The target is the TacpC protein from Gammaproteobacteria.

Target sequence: MNTVANIERSQVQRVVFDCIRQVIPTLQDHTFKQGESLAALGVNSMERVEVIVDILAALSLRMPMTETMPATNIDELIGLLHDRLNCS

Starting nanobody: QVKLQESGGGLVQPGGSLRLSCASSVPVTSLLTMGWYRQAPGKQRELVAGIIINGNTNYADSVKGRFTISRDDAKNTVFLQMNSLTTEDTAVYYCNALLVTDYSSVLYWGQGTQVTVSS

This is the structural model for those sequences.
């Protein structure tokens, strides 16, 4: 009966949103919408790096920062991380 | 509130082995990730090894093949087996755990255990 626990996309999403809010306090009360990008929300490149470093640390996930660069918006970043967490 | 307690640190000769333990006050099966980090004097804290709720593991390049992270659900404990230790492994080792609820995600840290590799 014991099954391997699955990592849900919503769990990754919560981590990502919480890390964004911690790094960029002006987004603390922001409701993230589908398709939004960090750049469009006014997040600069240094803040983006800090957000991603914090996300990877929270997830205990070792991957090169450059592998996150293809994500053009927050939803794509969440999907990329979710896929990586579930890949054996 | 998740409480984490590390143990198993100490002084060891180069080439030796240590096993670190991280006991959790909650079932480890309720934690999305757990990991071991280390911080040497004057350096940034770095990920050593991580274990994800689905059983997947990951390691820093510098420890791969020498260190093994494992989880014992019955003991609510995560272990780090450290073999072939070198002086460069000297650091305070911290356990952490990520709890994700419907309302928040929170990263909890232990207080750390000192590992010293010296001849």
């Amino acid at each position: 009966m014991n099954t391997v626990a699955n990592i849900e996309r919503s769990q990754v999403q919560r981590v990502v949103f919480d890390c964004i809010r911690q790094v960029i306090p002006t987004l603390q009360d922001h409701t993230f919408k589908q398709g939004e990008s960090l750049a469009a929300l006014g997040v600069n490149s240094m803040e983006r790096v800090e957000v991603i470093v914090d996300i990877l640390a929270a997830l205990s996930l070792r991957m090169p920062m450059t592998e996150t660069m293809p994500a053009t918006n927050i939803d794509e970043l969440i999907g990329l991380l979710h896929d990586r967490l579930n890949c054996s | 509130q998740v409480k984490l307690q590390e143990s198993g640190g100490g002084l060891v000769q180069p080439g030796g082995s240590l096993r670190l333990s991280c006991a959790s006050s909650v079932p480890v099966t309720s934690l999305l990730t757990m990991g071991w980090y280390r911080q040497a004097p004057g350096k940034q804290r770095e990920l050593v090894a991580g274990i994800i709720i689905n059983g997947n593991t990951n390691y820093a390049d510098s420890v791969k093949g020498r260190f093994t992270i494992s989880r014992d659900d019955a003991k609510n404990t995560v272990f780090l087996q450290m073999n072939s230790l070198t002086t460069e492994d000297t650091a305070v080792y911290y356990c952490n755990a990520l709890l994700v609820t419907d309302y928040s995600s929170v990263l909890y840290w232990g207080q750390g255990t000192q590992v010293t590799v010296s001849s």

All the structures here, and every statement about how well a design binds, came out of computation; nothing was measured.

Trial 1 made the substitution Asn54→Asp, with residues numbered sequentially along each chain. Asn54 sits in CDR2, the binder's second variable loop. In the starting model its side chain packed against the target's Ile7 and hydrogen-bonded to the backbone of the target's Leu85. With Asn54→Asp, this binder was predicted to grip the target far worse, so Asn54 was kept. The model gave no reliable placement for Asp54, so there were no new contacts to read. Asp is close to Asn in size but carries a negative charge, and the likely reason is that this spot needed the neutral amide.

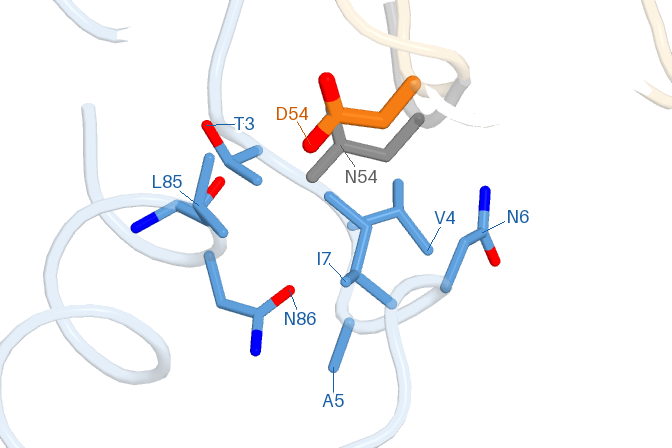
Close-up of Asn54→Asp, with the old side chain in gray, the new one in orange and target residues including Ile7 and Leu85 in blue. Here and below, any dashes link polar atoms that lie close in one sampled model; the text goes by what most predictions agree on, which may be fewer bonds.

Trial 2 combined three substitutions: Leu32→Asn in CDR1, and Leu98→Tyr and Tyr103→Gln in CDR3. Leu32 had packed on the target's Ile7 and Gln11, and Leu98 on the target's Ala58, while Tyr103 made only slight contact with the target's Arg14. Carrying Leu32→Asn, Leu98→Tyr and Tyr103→Gln, the complex with the target was predicted to be far less stable than the running best, and none of the three went forward. None of the new side chains could be placed with confidence. Two greasy contacts had been exchanged for more polar side chains, which may have cost the binder its hold, but the trial could not say which substitution did the damage.

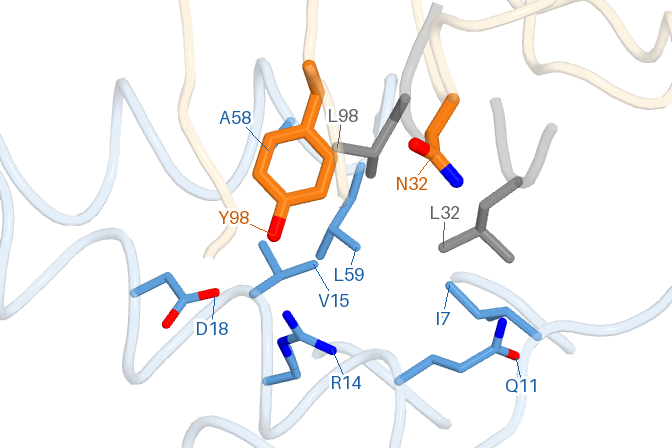
Close-up of Leu98→Tyr and Leu32→Asn, with target residues including Ile7, Gln11 and Ala58.

Trial 3 tested Asn96→Leu. Asn96 lies at the start of CDR3, and in the starting model it only brushed the target's Ala57 and Ser60. With Asn96→Leu in place, predicted binding rose by a clear margin, and Leu96 joined the running best. Leu96 itself touched Ala57 and Ser60 as lightly as Asn96 had. The one new contact was made elsewhere, where the binder's Asn58 now packed on the target's Leu61. A greasier side chain may have suited this partly nonpolar spot, though the contacts explained only a little of the gain.

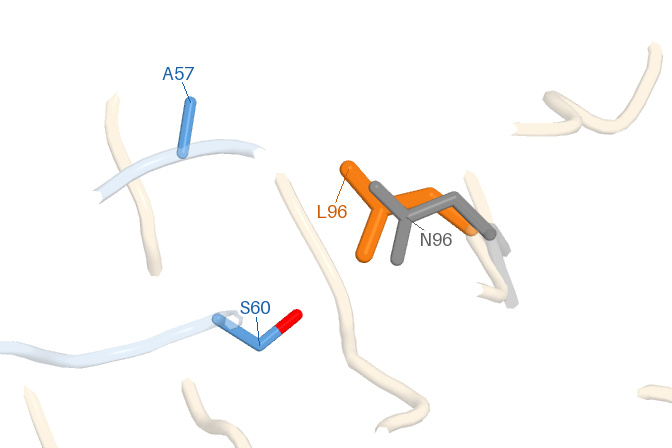
Close-up of Asn96→Leu beside the target's Ala57 and Ser60.

Trial 4 changed the middle of CDR3 with Asp102→Pro. Residue 102 met the target through its own backbone, which hydrogen-bonded to the target's Arg14; the Asp side chain made no listed contact of its own. Change: Asp102→Pro. Predicted effect on the binder's hold on the target: clearly tighter. Pro102 was carried forward alongside Leu96. The backbone hydrogen bond to Arg14 survived, so the contacts did not account for the improvement. Proline is the most rigid of the residues, and it may have helped by holding the loop in a shape that already worked.

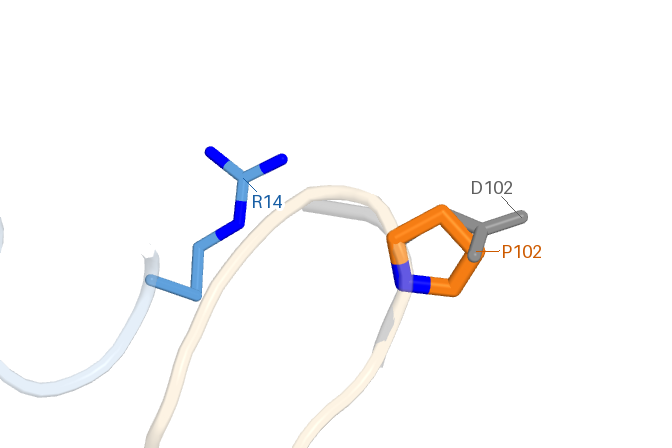
Close-up of Asp102→Pro beside the target's Arg14.

Trial 5 turned to Ser105→Val, near the end of CDR3. Ser105 was a busy residue: it packed on the target's Val15, its side chain hydrogen-bonded to the target's Asp18, and its backbone made a second hydrogen bond to the same Asp18. Ser105→Val rendered the binder much less potent at binding the target, by prediction, and Ser105 stayed. Val105 had no trustworthy position in the model. Valine has no hydroxyl group, so it could not replace the side-chain hydrogen bond to Asp18, and that loss is the probable cause.

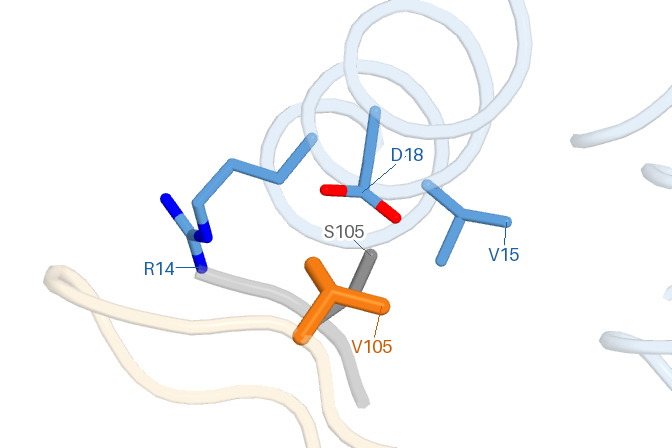
Close-up of Ser105→Val, with the target's Arg14, Val15 and Asp18.

Trial 6 placed one substitution in each variable loop: Leu32→Pro in CDR1, Asn56→Gly in CDR2 and Ser105→Tyr in CDR3. Leu32 packed on the target's Ile7 and Gln11. Asn56 hydrogen-bonded to the backbone of Leu85 and packed on Ser88, both on the target, and Ser105 had the Val15 and Asp18 contacts described in trial 5. The thing to know about Leu32→Pro, Asn56→Gly and Ser105→Tyr together is that they were predicted to weaken the interaction with the target greatly. All three were dropped, and no dependable contacts could be read for any of them. Glycine has no side chain with which to keep Asn56's contacts, and tyrosine is far bulkier than serine, so several losses may have added up; their shares could not be separated.

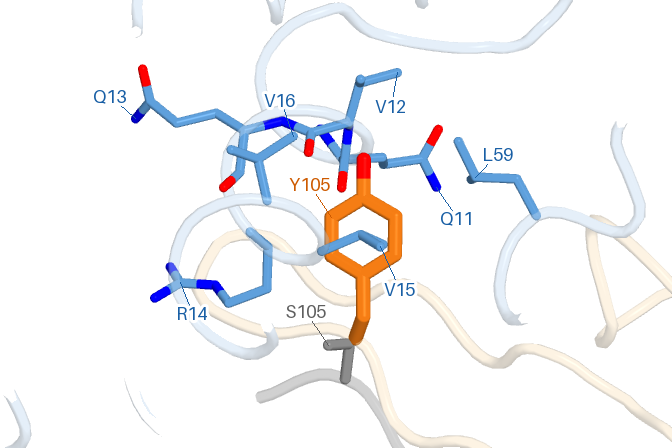
Close-up of Ser105→Tyr laid onto the earlier design's pose, with target residues including Arg14 and Val15.

Trial 7 returned to position 96 with Leu96→Tyr. In the running best, Leu96 made only light contact with the target's Ala57 and Ser60. With Leu96→Tyr, this binder was predicted to grip the target worse, by a plain margin, and Leu96 was retained. Tyr96 did gain a hydrogen bond to Ser60. Thr33 also packed on Ser60, and the backbone of the binder's Tyr59 bonded to the target's Arg62. Against that, Asn58 lost its hydrogen bond to the backbone of Arg62, Leu98 lost its packing on Leu59, and Leu107 lost its packing on Ala58. The larger tyrosine probably unsettled its neighbors at a cost that one new hydrogen bond did not repay.

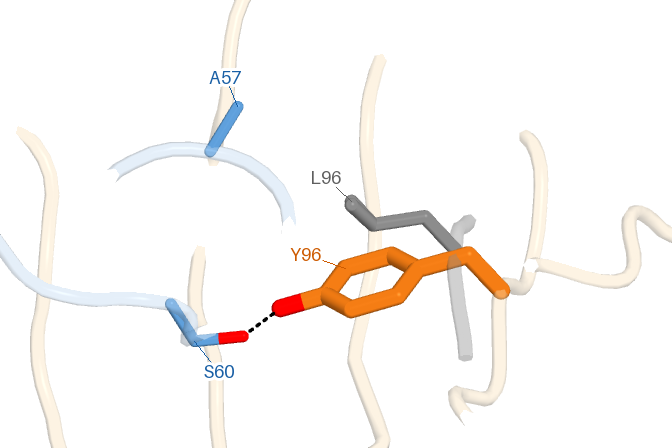
Close-up of Leu96→Tyr beside the target's Ala57 and Ser60.

Trial 8 made Leu96→Asn, restoring the starting residue at this position while Pro102 stayed in place. The residue being replaced was the same Leu96, with its light touch on Ala57 and Ser60. Carrying Leu96→Asn, the complex with the target was predicted to be far less stable than the running best, so Leu96 remained. Asn96 kept only a slight contact with Ser60. Elsewhere, Leu47 no longer packed on Ser60, and Asn58 lost its hydrogen bond to the backbone of Arg62. In this model the polar Asn96 found no hydrogen-bonding partner on the target, which may be part of the reason.

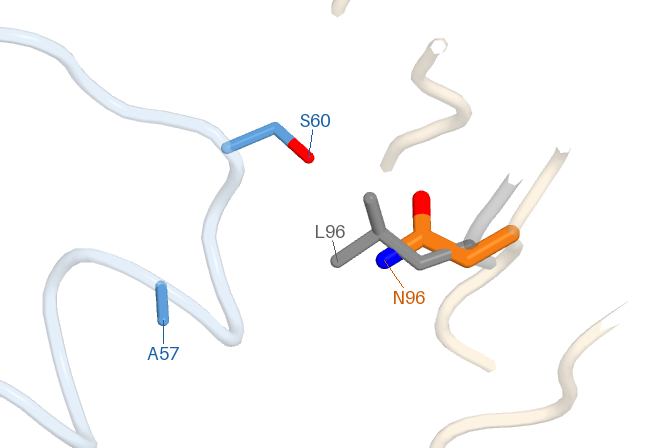
Close-up of Leu96→Asn beside the target's Ala57 and Ser60.

Trial 9 examined Tyr103→Asp in CDR3. Tyr103 lay near the target's Arg14 but made little of it. With Tyr103→Asp in place, predicted binding stayed level, and the running best was left unchanged. Asp103 touched Arg14 just as lightly as Tyr103 had. Opposite charges attract, but no salt bridge appeared in the model, which fits the lack of any effect.

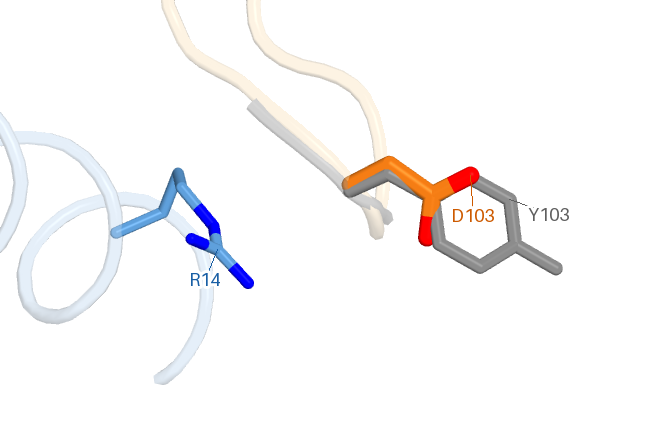
Close-up of Tyr103→Asp beside the target's Arg14.

Trial 10 moved one residue along to Ser104→Arg. Ser104 sat at the edge of the contact, lightly touching the target's Arg14 and Asp18. Change: Ser104→Arg. Predicted effect on the binder's hold on the target: neither tighter nor looser. Ser104 was kept. Arg104 grazed the same two residues and made no firm contact with either. Its positive charge should be drawn to Asp18 and repelled by Arg14, and the two influences may roughly have cancelled.

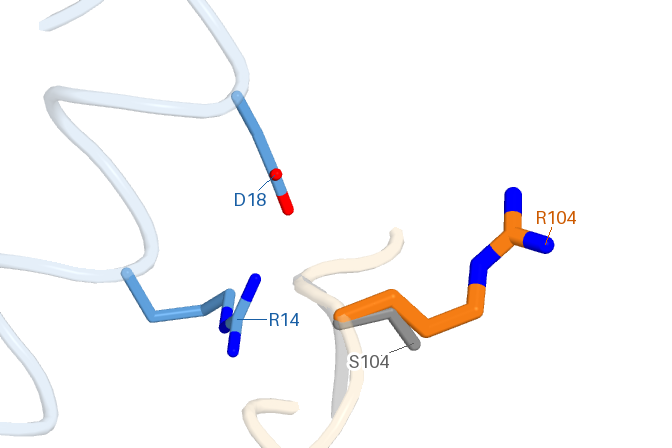
Close-up of Ser104→Arg beside the target's Arg14 and Asp18.

Trial 11 repeated Asn54→Asp, this time in the running best with Leu96 and Pro102. Here Asn54 still hydrogen-bonded to the backbone of the target's Leu85. Asn54→Asp rendered the binder much less potent at binding the target, according to the prediction, and Asn54 stayed. Once again the model could not settle on a position for Asp54. The result matched trial 1 in a second background, and the same inference serves: a negative charge was a poor stand-in for the neutral amide.

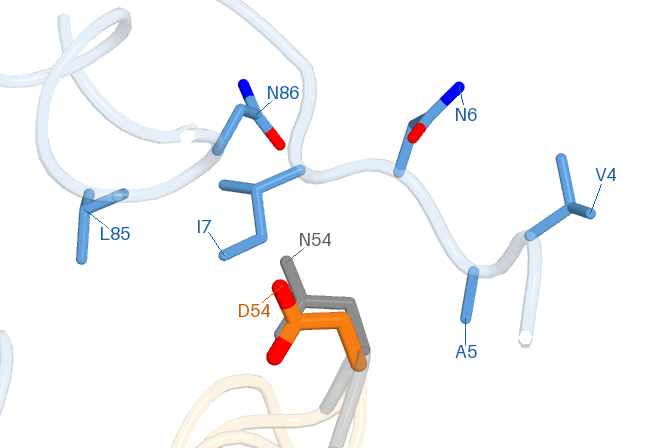
Close-up of Asn54→Asp in the later background, with target residues including Ile7, Leu85 and Asn86.

Trial 12 grouped Thr33→Phe in CDR1 with Thr101→Gln and Pro102→Tyr in CDR3. Thr33 hydrogen-bonded to the backbone of the target's Ala58 and packed on Leu59. Thr101 was only close to Arg14, while Pro102 held Arg14 through its backbone hydrogen bond. The thing to know about Thr33→Phe, Thr101→Gln and Pro102→Tyr as a set is that they were predicted to weaken the interaction with the target severely. None was carried forward, and the new side chains had no reliable placement. Phenylalanine is larger than threonine and cannot form its side-chain hydrogen bond, a plausible contributor, but the trial did not isolate it from the other two.

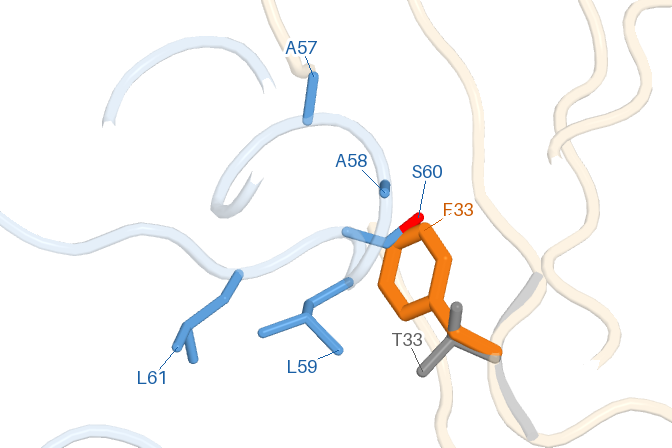
Close-up of Thr33→Phe laid onto the earlier design's pose, with target residues including Ala58 and Leu59.

Trial 13 combined Ile52→Ala in CDR2 with Leu96→Asn and Tyr103→Asp in CDR3. Ile52 packed on the target's Ile7 and Leu85; Leu96 and Tyr103 each made only slight contacts, the former with Ala57 and Ser60 and the latter with Arg14. With Ile52→Ala, Leu96→Asn and Tyr103→Asp, this binder was predicted to grip the target far better, and all three entered the running best beside Pro102. Ala52 only grazed Ile7, but Asn96 now hydrogen-bonded to Ser60. The binder's Tyr37 gained hydrogen bonds to Ser60 and to the backbone of Ala57, and Thr33 exchanged its bond to the backbone of Ala58 for one to the backbone of Leu59. The smaller Ala52 may have let the binder settle differently, but Ile52→Ala was never tried alone. Since Tyr103→Asp had been neutral by itself and Leu96→Asn harmful, the gain probably depended on Ala52 or on the combination.

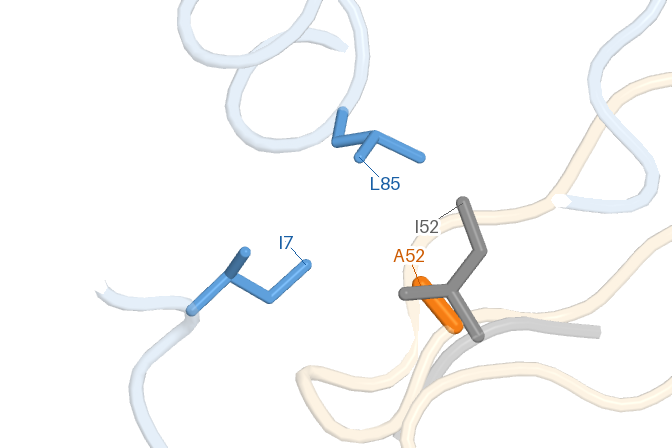
Close-up of Ile52→Ala beside the target's Ile7 and Leu85.

Trial 14 put Ser104→Arg into this new background. As before, Ser104 only skimmed the target's Arg14 and Asp18. Carrying Ser104→Arg, the complex with the target was predicted to be about as stable as the running best, and Ser104 was kept. Arg104 made the same light contacts. The neighboring Asp103 had not changed the picture from trial 10, and a side chain so loosely engaged probably had little influence.

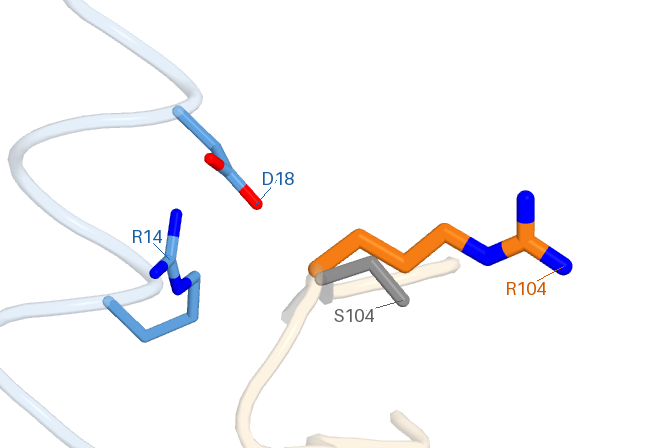
Close-up of Ser104→Arg in the later background, beside the target's Arg14 and Asp18.

Trial 15 tried Val28→Ile in CDR1. Val28 had no lasting contact with the target. With Val28→Ile in place, predicted binding stayed about level, and Val28 was retained. Ile28 made no steady contact either. The two side chains are both greasy and differ little in size, so a small change away from the target would be expected to matter little.

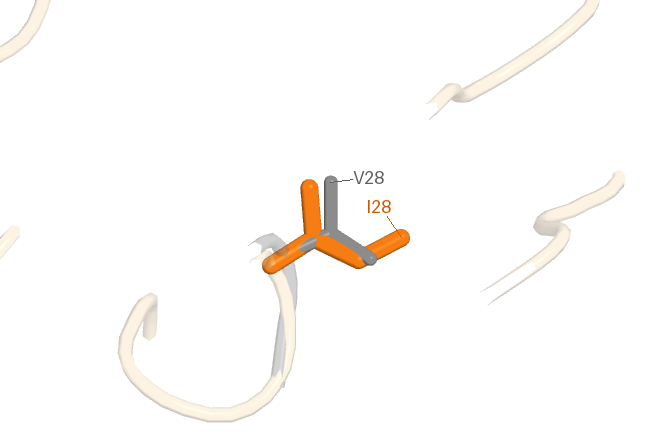
Close-up of Val28→Ile, with no target residue close enough to be drawn.

Trial 16 tested Leu32→Lys in CDR1 by itself. Leu32 still packed on the target's Ile7 and Gln11. Change: Leu32→Lys. Predicted effect on the binder's hold on the target: much looser. Leu32 stayed, and Lys32 had no dependable position from which to read contacts. Putting a positive charge where a greasy side chain had rested against Ile7 is the likely fault.

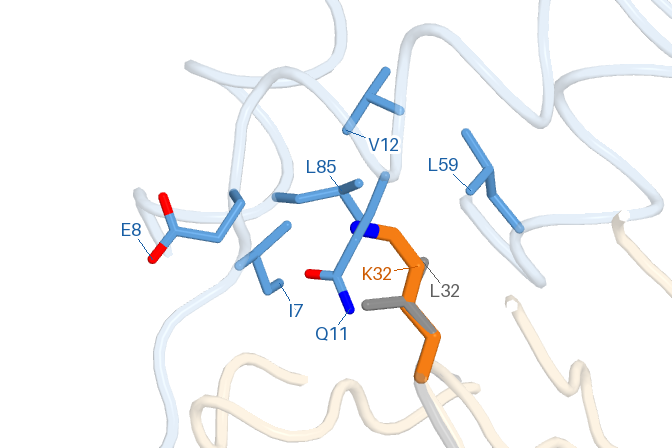
Close-up of Leu32→Lys laid onto the earlier design's pose, with target residues including Ile7 and Gln11.

The overall best was therefore the design from trial 13, predicted to bind far better than the start. It differed from the start by Ile52→Ala, Asp102→Pro and Tyr103→Asp, with Asn96 back in its original place.

Final nanobody: QVKLQESGGGLVQPGGSLRLSCASSVPVTSLLTMGWYRQAPGKQRELVAGIAINGNTNYADSVKGRFTISRDDAKNTVFLQMNSLTTEDTAVYYCNALLVTPDSSVLYWGQGTQVTVSS

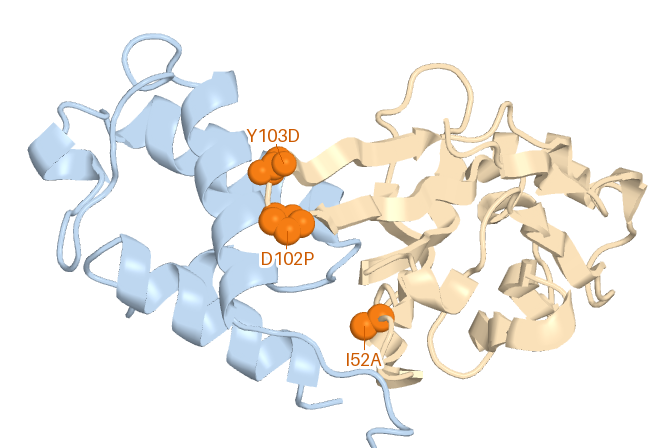
The whole final complex, with the target in pale blue, the binder in pale orange and the side chains that differ from the start as orange spheres.

Taken together, the predictions favored a binder that meets this target with a few greasy side chains set among precise, neutral polar ones. Position 32 called for a greasy residue against Ile7 and Gln11: Lys failed there alone, and Asn and Pro failed in combinations. Position 54 wanted neutral Asn for the backbone of Leu85, and Asp failed in two backgrounds. Position 105 favored small Ser, which reached Asp18 through both side chain and backbone; Val failed alone, and bulky Tyr failed in company. Thr33 and Asn56 also made hydrogen bonds worth keeping, although their replacements were tested only in groups.

Position 96 depended on its surroundings. Leu was favored over Asn in the earlier backgrounds and Tyr was worse than Leu, yet Asn belonged to the best design, where it bonded to Ser60. Pro was favored over Asp at 102, while Ala at 52 was supported only as part of a combination. Positions 28, 103 and 104 tolerated the single changes tried. Asp61, which formed a salt bridge with Arg62, and the greasy residues Leu47, Ile53 and Val100 were never varied, so keeping them is a sensible reading of the model rather than a tested lesson. What the predictions most clearly advised against was placing a charge at 32 or 54, or giving up the small hydroxyl side chain at 105.